The starting design was a 63-residue minibinder that laid two helices against an antibiotic biosynthesis monooxygenase from Planosporangium mesophilum.

Target sequence: MTGVTTPTGRDHDLLTIIAALRAKPGKEQQLRQAAEAVVEPTRHEEGCIAYHLHQAIDDPTVFYFYENWAGPEALDAHMKTPHFQNFVATANDLLAGPIDIQRLRRIT

Starting binder sequence: SLPAMRSAIETLIEVIDEAIRKLKKAIKSGDPKDIDEARKAVPNAAQYGSLTYQIFIKPDLEQ

Modelled complex:
């Protein structure tokens, strides 16, 4: 009987990224639009496992990307894509400060 | 990984080199368009440097 699958991967080996973005006051809609535009192209990248944009419920200037990558090589490739490079170039005039990155290893 | 870190640093170097070229062009020409391109290139290089450090260079599991 082959209906019971073995675990397909080592989920604890995923590279999880939480990227925090803060818009300048009055630039929230423009930052949201720029960040939204990068989502679908990023999800098509071979090493992208999950890629989701969030807005903080209590602060409309604050956005988070929640990302899962197959490994650091996938994230390196992501940073070379035209859609990522265009996002960074567009976002710099919209951001109140540098993008904050948290690197996480999933435990469960 | 060392290969991914090396690759990311090489890309950062390319971004920095481009910012330097734009700065030199703006100094030489004084053209407002060239100055505006240089103005944008510096924050772009700074953001790439920050991202490269945070993702690839910052030590894992600090001692």
């Amino acid at each position: 009987m082959t209906g019971v699958t073995t675990p397909t991967g080592r989920d604890h080996d995923l590279l999880t990224i939480i990227a925090a973005l803060r818009a300048k006051p009055g630039k929230e809609q423009q930052l949201r639009q720029a960040a939204e535009a990068v989502v679908e192209p990023t999800r098509h990248e071979e090493g992208c496992i999950a890629y989701h944009l969030h807005q903080a419920i209590d602060d409309p200037t604050v956005f988070y990307f929640y990302e899962n990558w197959a490994g650091p090589e996938a994230l390196d490739a992501h940073m070379k894509t035209p859609h990522f490079q265009n996002f960074v170039a567009t976002a710099n005039d919209l951001l109140a400060g540098p993008i904050d990155i948290q690197r996480l290893r999933r435990i469960t | 990984s060392l290969p991914a870190m090396r690759s990311a640093i090489e890309t950062l170097i390319e971004v920095i080199d481009e910012a330097i070229r734009k700065l030199k062009k703006a100094i030489k020409s004084g053209d407002p368009k060239d100055i505006d391109e240089a103005r944008k290139a510096v924050p772009n290089a700074a953001q790439y440097g920050s991202l490269t450090y945070q993702i690839f260079i910052k030590p894992d599991l600090e001692q």

The binder's first helix ran past the target's Pro72, Glu73, Asp76 and Lys80. Its second helix covered a largely hydrophobic patch that included the target's Leu75, Met79, Phe84, Val88, Ile99 and Ile101, with salt bridges to Asp93 and Arg103 at either end. All structures and binding effects described here came from a prediction model, so they are plausible estimates and were never measured.

## Candidate 1: positions 55 and 59

Swapping the binder's isoleucine 55 to leucine and proline 59 to alanine left predicted binding about the same. Leu55 kept the target's Leu75 and Ile101 and added Ile17 and Met79, but lost a backbone hydrogen bond to Arg103. Ala59 rested against that arginine, which proline had only grazed. The starting design remained the current lead.

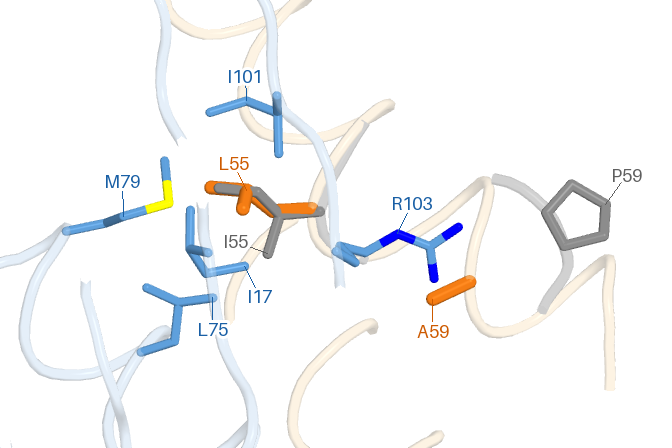
Isoleucine 55 to leucine and proline 59 to alanine near the target's Leu75, Ile101 and Arg103, with old side chains gray, new ones orange and target residues blue. Here and below, any dashes link polar atoms that lie close in one sampled model; only those that persist from model to model count as bonds in the text.

## Candidate 2: position 47

With glutamine 47 changed to methionine, the binder was about as likely to bind, by the model. Glutamine had hydrogen bonded to the target's Asn92 and the backbone of Ile99. Methionine gave up those bonds and lay against Val88 and Asn92, perhaps compensating with nonpolar contact. The swap was not kept.

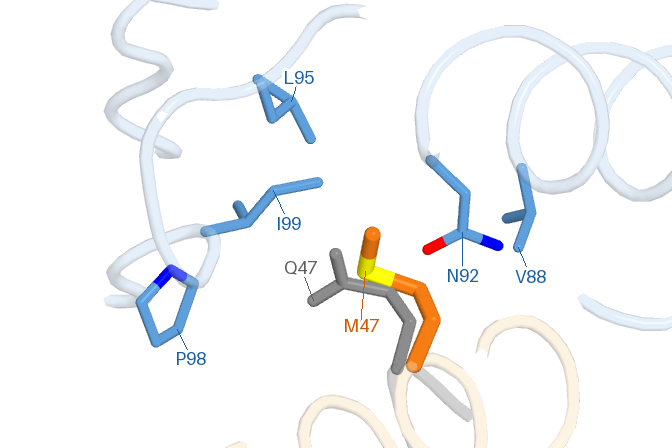
Glutamine 47 to methionine beside the target's Val88, Asn92 and Ile99.

## Candidate 3: position 47

Glutamine 47 to serine also made no real difference to predicted binding. The short side chain still hydrogen bonded to the target's Asn92 but no longer reached Val88 or Ile99, suggesting that glutamine's wider reach was dispensable. The current lead stood.

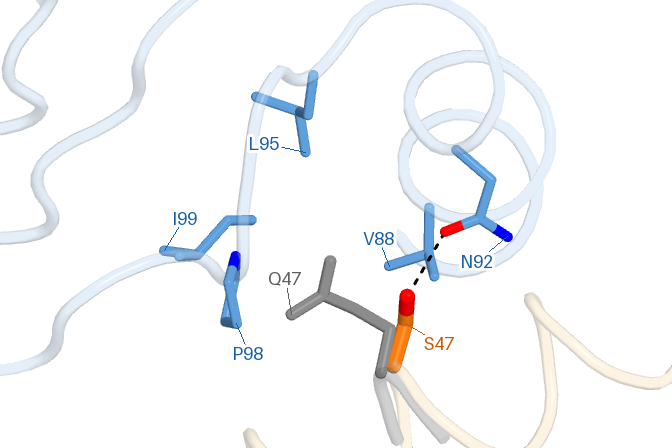
Glutamine 47 to serine near the target's Val88, Asn92 and Ile99.

## Candidate 4: positions 47 and 59

Predicted binding became far weaker with glutamine 47 to tyrosine and proline 59 to glutamate, and both were discarded. The model could not place this binder reliably, leaving no contacts to interpret. A rigid ring may have crowded the target's Val88 and Ile99, or glutamate may have been unsuitable near the binder's end.

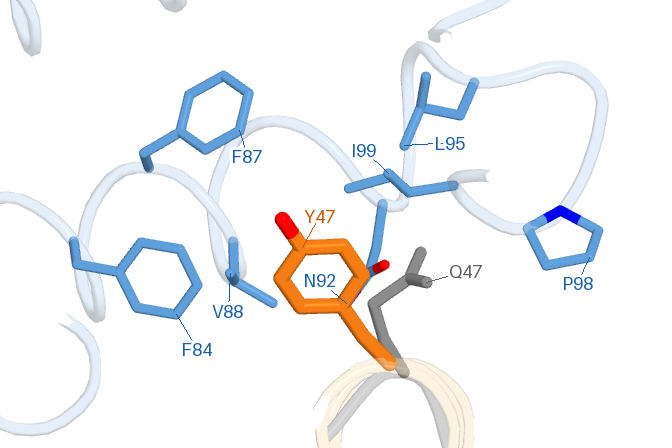
Glutamine 47 to tyrosine, laid onto the earlier pose near the target's Val88, Asn92 and Ile99.

## Candidate 5: positions 55 and 61

Pairing isoleucine 55 to leucine with leucine 61 to isoleucine left the predicted chance of binding essentially level, and neither was adopted. Leu55 again touched the target's Leu75, Met79 and Ile101, while neither residue at 61 held a lasting contact. The patch under position 55 seemed to accept either aliphatic shape.

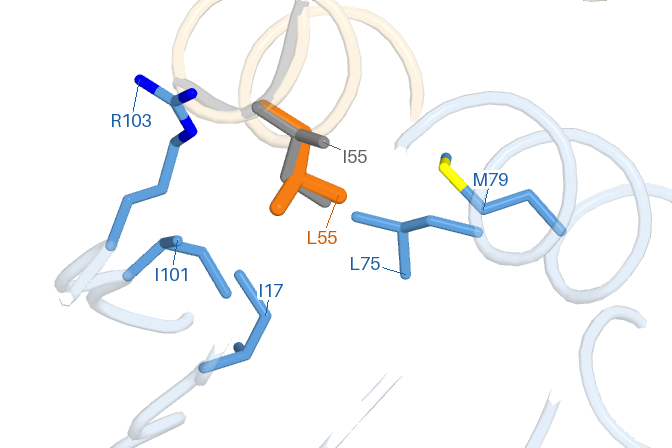
Isoleucine 55 to leucine among the target's Leu75, Met79 and Ile101.

## Candidate 6: position 58

Lysine 58 to glutamate had little effect on predicted binding. Lysine had met the target's Arg103 through a backbone hydrogen bond. Glutamate lost this and formed no salt bridge in its place, despite its complementary charge. The starting design stayed in front.

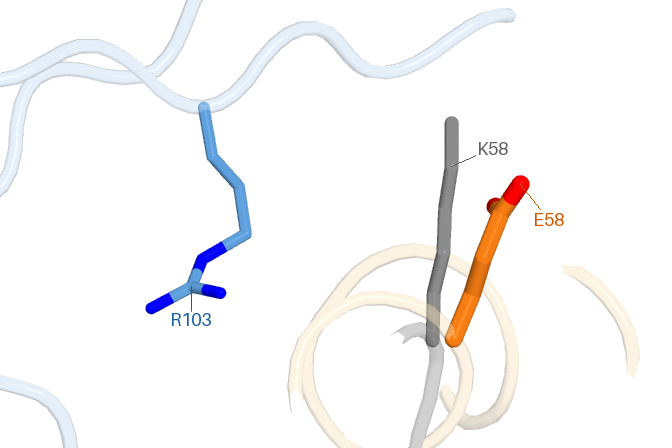
Lysine 58 to glutamate near the target's Arg103.

## Candidate 7: position 56

Changing phenylalanine 56 to lysine made the binder far less likely to bind, by the model, and was rejected. The ring had covered the target's Pro72, Leu75 and Asp76, whereas lysine offered only a salt bridge to Asp76. The binder's Ser1 and Ala4 also lost their hold around the target's Pro72 and Glu73, so the ring may have helped seat the first helix.

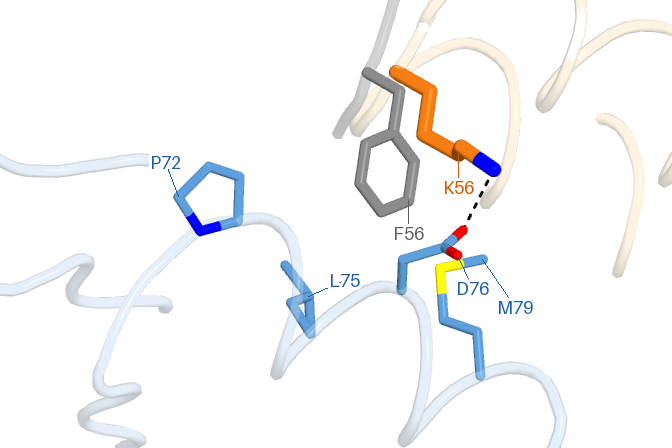
Phenylalanine 56 to lysine beside the target's Pro72, Leu75 and Asp76.

## Candidate 8: position 50

After serine 50 to proline, predicted binding was much weaker, and the swap was dropped. Serine had only brushed the target's Pro98 and Ile99, yet the variant found no dependable position on the target. Proline cannot donate a backbone hydrogen bond and probably distorted the middle of the binder's second helix.

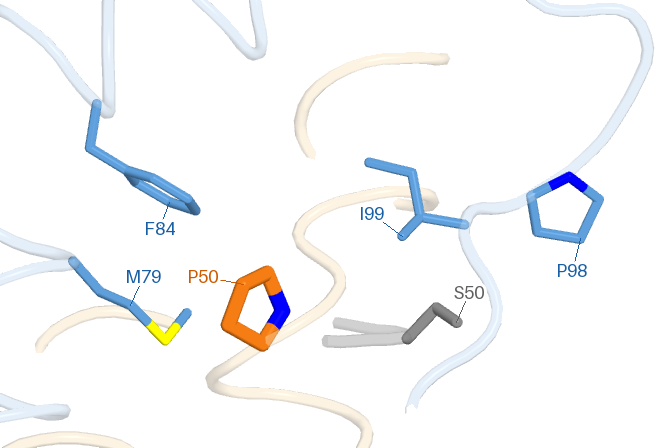
Serine 50 to proline, laid onto the earlier pose near the target's Pro98 and Ile99.

## Candidate 9: position 8

Alanine 8 to tyrosine weakened predicted binding and was not retained. Alanine had sat close enough for a backbone hydrogen bond to the target's Asp76, which tyrosine hardly reached. The binder's Ser1 and Ala4 lost their contacts too, as though the large ring had pushed the first helix away.

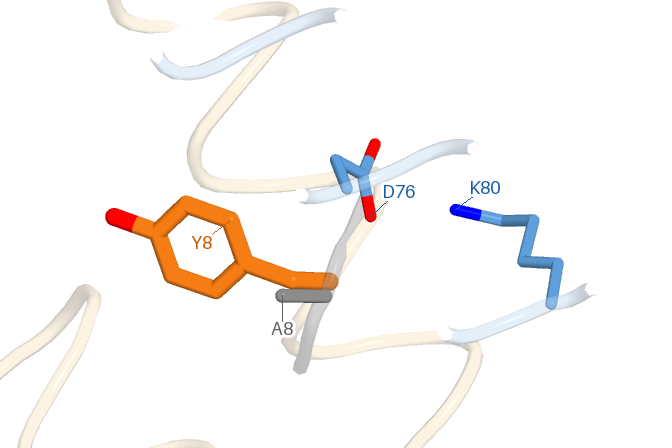
Alanine 8 to tyrosine near the target's Asp76 and Lys80.

## Candidate 10: position 43

Proline 43 to valine made the binder more likely to bind, by the model, and this candidate became the current lead. Both residues leaned on the target's Asn92, but the binder's neighboring Asn44 now hydrogen bonded to it as well. The binder's Ile55 gained the target's Met79, while Thr11 lay less snugly against Lys80 and Leu51 lost Phe84. Removing proline may have let the second helix settle into a more favorable shape.

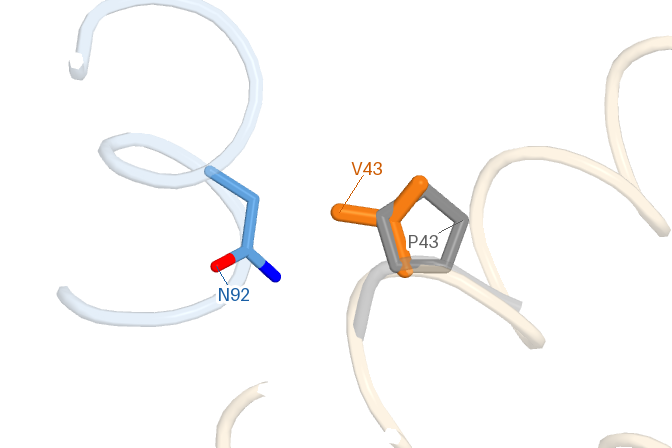
Proline 43 to valine beside the target's Asn92.

## Candidate 11: positions 7 and 54

Serine 7 to asparagine, together with glutamine 54 to methionine, gave weaker predicted binding than the current lead. Asn7 kept a backbone bond to the target's Lys80 but lost serine's side-chain bonds to Asp76 and Lys80. Met54 touched the target's Asp100 and Ile101 but could not reproduce glutamine's hydrogen bonds to the backbone of Ile99 and Ile101. Either loss could have been responsible, and neither swap was kept.

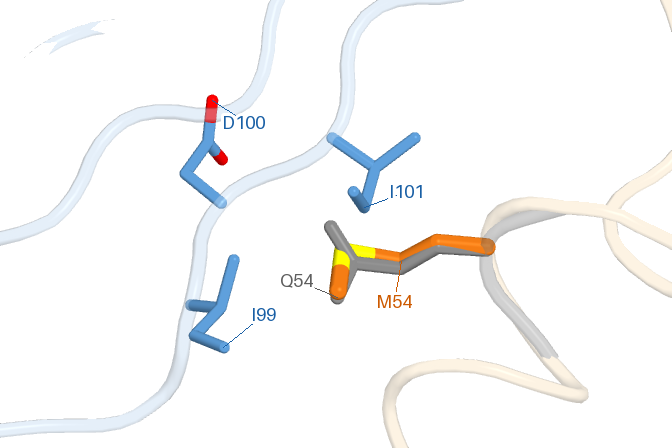
Glutamine 54 to methionine along the target's Ile99, Asp100 and Ile101.

## Candidate 12: position 56

Predicted binding held roughly steady when phenylalanine 56 went to tryptophan. The larger ring covered the same target residues, Pro72, Leu75, Asp76 and Met79, although the binder's Ala4, Ala8 and Ile55 gave up some contact. Another aromatic evidently fitted without adding anything, so phenylalanine stayed.

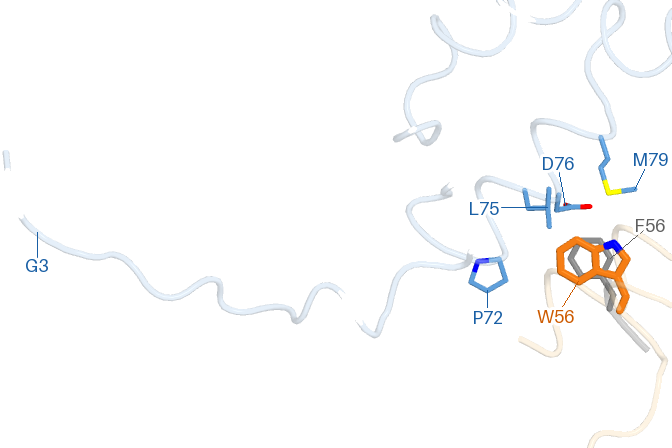
Phenylalanine 56 to tryptophan over the target's Pro72, Leu75, Asp76 and Met79.

## Candidate 13: positions 8 and 11

Alanine 8 to histidine and threonine 11 to glutamine left the binder less likely to bind, by the model, and were set aside. His8 reached the target's Met79, and Gln11 hydrogen bonded to that residue's backbone instead of to Lys80. Meanwhile the binder's Phe56 lost the target's Pro72 and Leu75. Added bulk on the first helix may have displaced the ring, though the two swaps could not be separated.

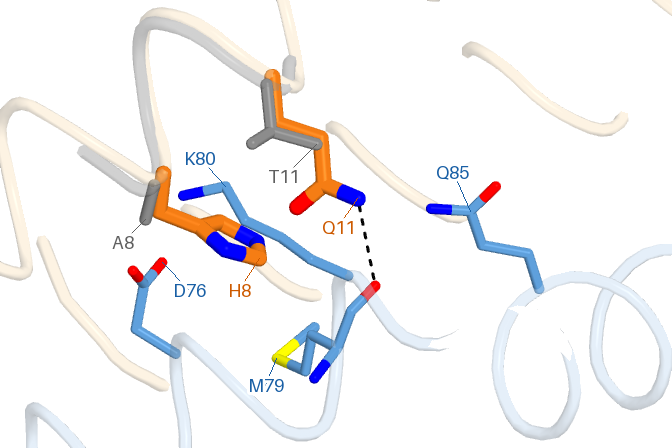
Alanine 8 to histidine and threonine 11 to glutamine near the target's Asp76, Met79 and Lys80.

## Candidate 14: positions 48 and 60

Predicted binding grew stronger with tyrosine 48 to phenylalanine and aspartate 60 to tyrosine, and both joined Val43 in the current lead. Tyr48 had been touching the target's Phe84 and Val88, and phenylalanine extended this to Met79 and Gln85. Tyr60 surrendered a salt bridge to the target's Arg103 and found no regular partner. The binder's Leu51 regained the target's Phe84 and Pro59 settled against Arg103, while Ile55 and Phe56 lost Met79. A ring without a hydroxyl plausibly suited this oily patch, but neither swap was tested alone.

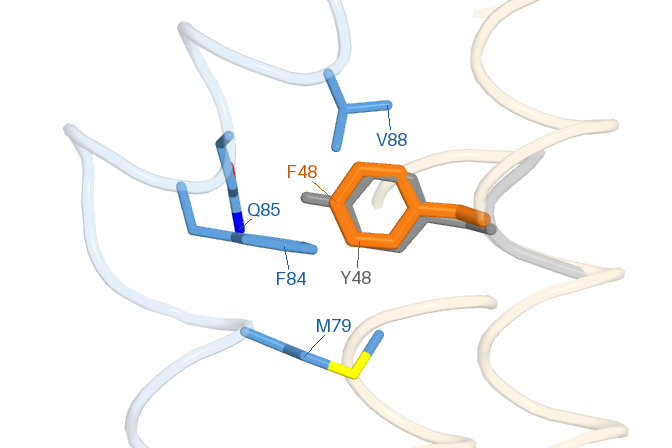
Tyrosine 48 to phenylalanine against the target's Met79, Phe84, Gln85 and Val88.

## Candidate 15: positions 51 and 56

The combination of leucine 51 to alanine and phenylalanine 56 to glutamine was far less likely to bind, by the model. Leucine had filled the space between the target's Phe84, Ile99 and Ile101, where alanine was too short to do much. Gln56 hydrogen bonded to the target's Asp76 but left Pro72 and Leu75, and the tip of the first helix again lost contact. Both swaps removed hydrophobic bulk, a likely cause, and neither went forward.

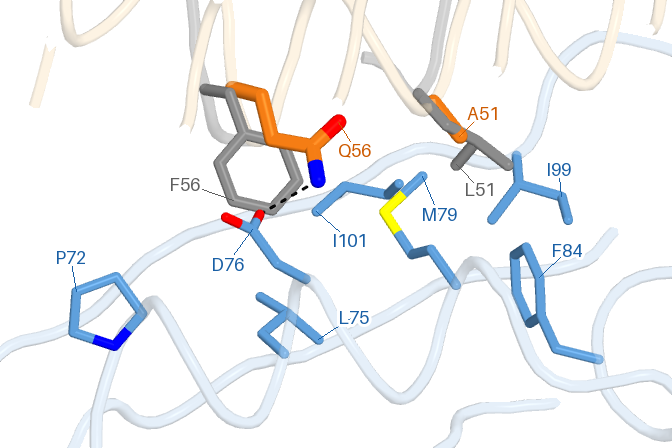
Leucine 51 to alanine and phenylalanine 56 to glutamine near the target's Pro72, Leu75, Phe84 and Ile101.

## Candidate 16: positions 44 and 51

Asparagine 44 to phenylalanine with leucine 51 to phenylalanine produced weaker predicted binding, leaving the current lead in place. Phe44 traded a hydrogen bond to the target's Asn92 for contact with Gln85, Val88 and Ala89, and Phe51 spread to Met79 and Val88. However, the binder's Gln54 lost its bonds to the target's strand backbone, and Phe48 lost Val88. The extra rings may have propped the helix away from its partners.

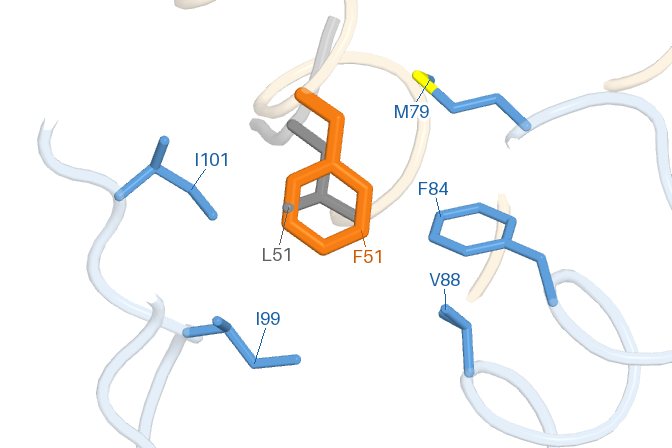
Leucine 51 to phenylalanine among the target's Met79, Phe84, Val88, Ile99 and Ile101.

## Candidate 17: positions 44 and 51

With asparagine 44 to serine and leucine 51 to phenylalanine, predicted binding fell much further below the current lead, and both were rejected. Ser44 preserved the hydrogen bond to the target's Asn92 and Phe51 made the same broad contacts, while the binder's Gln47 lost its bond to the backbone of the target's Ile99. Suspicion fell on the shared Phe51, but the contacts did not explain why this pairing fared worse than the previous one.

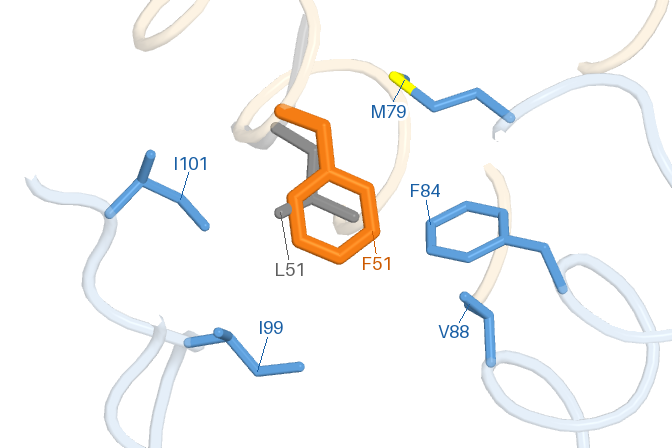
Leucine 51 to phenylalanine near the target's Phe84, Ile99 and Ile101.

## Candidate 18: position 56

Phenylalanine 56 to arginine lowered the predicted chance of binding and was not adopted. Arginine formed a salt bridge with the target's Asp76 and still touched Pro72, but lost Leu75, and the binder's Ser1 and Ala4 came away. As with lysine, a charge pair apparently could not replace the ring.

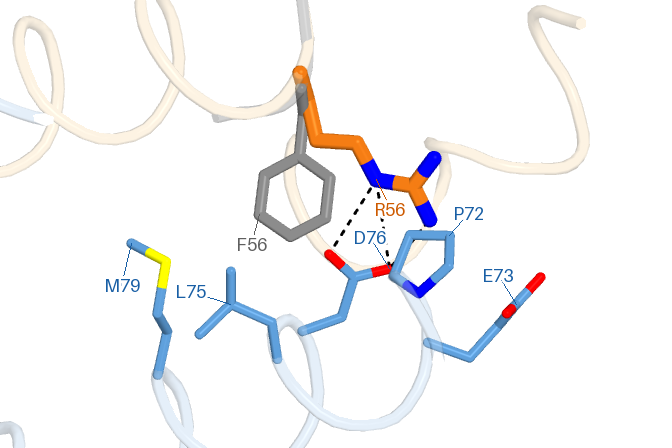
Phenylalanine 56 to arginine beside the target's Pro72, Leu75 and Asp76.

## Candidate 19: position 59

Proline 59 to isoleucine made predicted binding far weaker and was discarded. Proline had rested against the target's Arg103, and with isoleucine the model reached no trustworthy arrangement, so contacts could not explain the drop. Since alanine had been tolerated here and glutamate had appeared in another poorly placed candidate, the position may have room only for a compact residue.

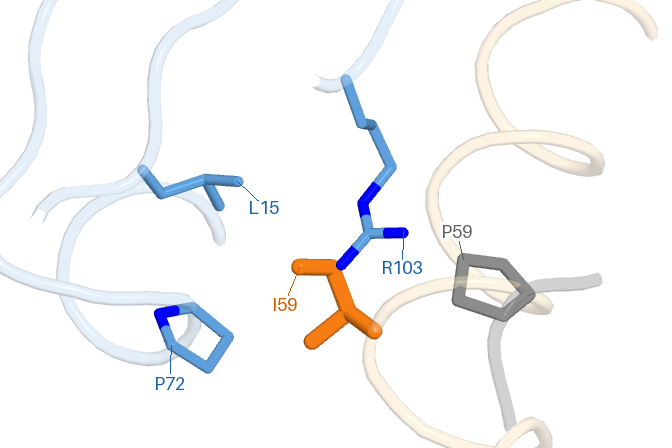
Proline 59 to isoleucine, laid onto the earlier pose near the target's Leu15, Pro72 and Arg103.

## The resulting design

Candidate 14 was the best overall, carrying proline 43 to valine, tyrosine 48 to phenylalanine and aspartate 60 to tyrosine. By the model, it was far more likely to bind than the starting design, and its interface was predicted with confidence.

Final binder sequence: SLPAMRSAIETLIEVIDEAIRKLKKAIKSGDPKDIDEARKAVVNAAQFGSLTYQIFIKPYLEQ

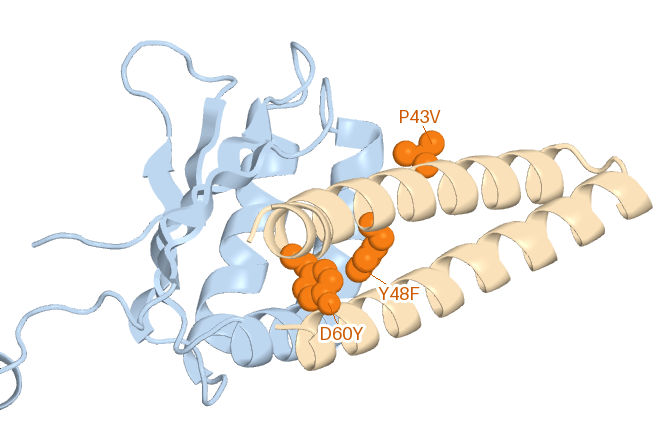
The final complex, with the target pale blue, the binder pale orange and side chains that differ from the start as orange spheres.

The predictions favored a well-fitted hydrophobic face on the binder's second helix. That meant an aromatic ring at 56 over the target's Pro72 and Leu75, isoleucine or leucine at 55, leucine at 51 against Phe84, Ile99 and Ile101, and phenylalanine at 48 beside Met79 and Val88, with the last two choices resting on paired swaps. Around this core they favored valine over proline at 43, Asn44 bonding to the target's Asn92, and probably Gln54 bonding to the target's strand backbone and small residues at 7, 8 and 11. Position 47 accepted glutamine, methionine or serine, and salt bridges to the target's Arg103 appeared unnecessary.

The predictions argued against charged or polar replacements for the binder's Phe56, bulk at 8, proline at 50 and isoleucine at 59. Candidates that shrank or enlarged Leu51 also had weaker predicted binding, so extra contact was no advantage when it came with the loss of neighboring interactions.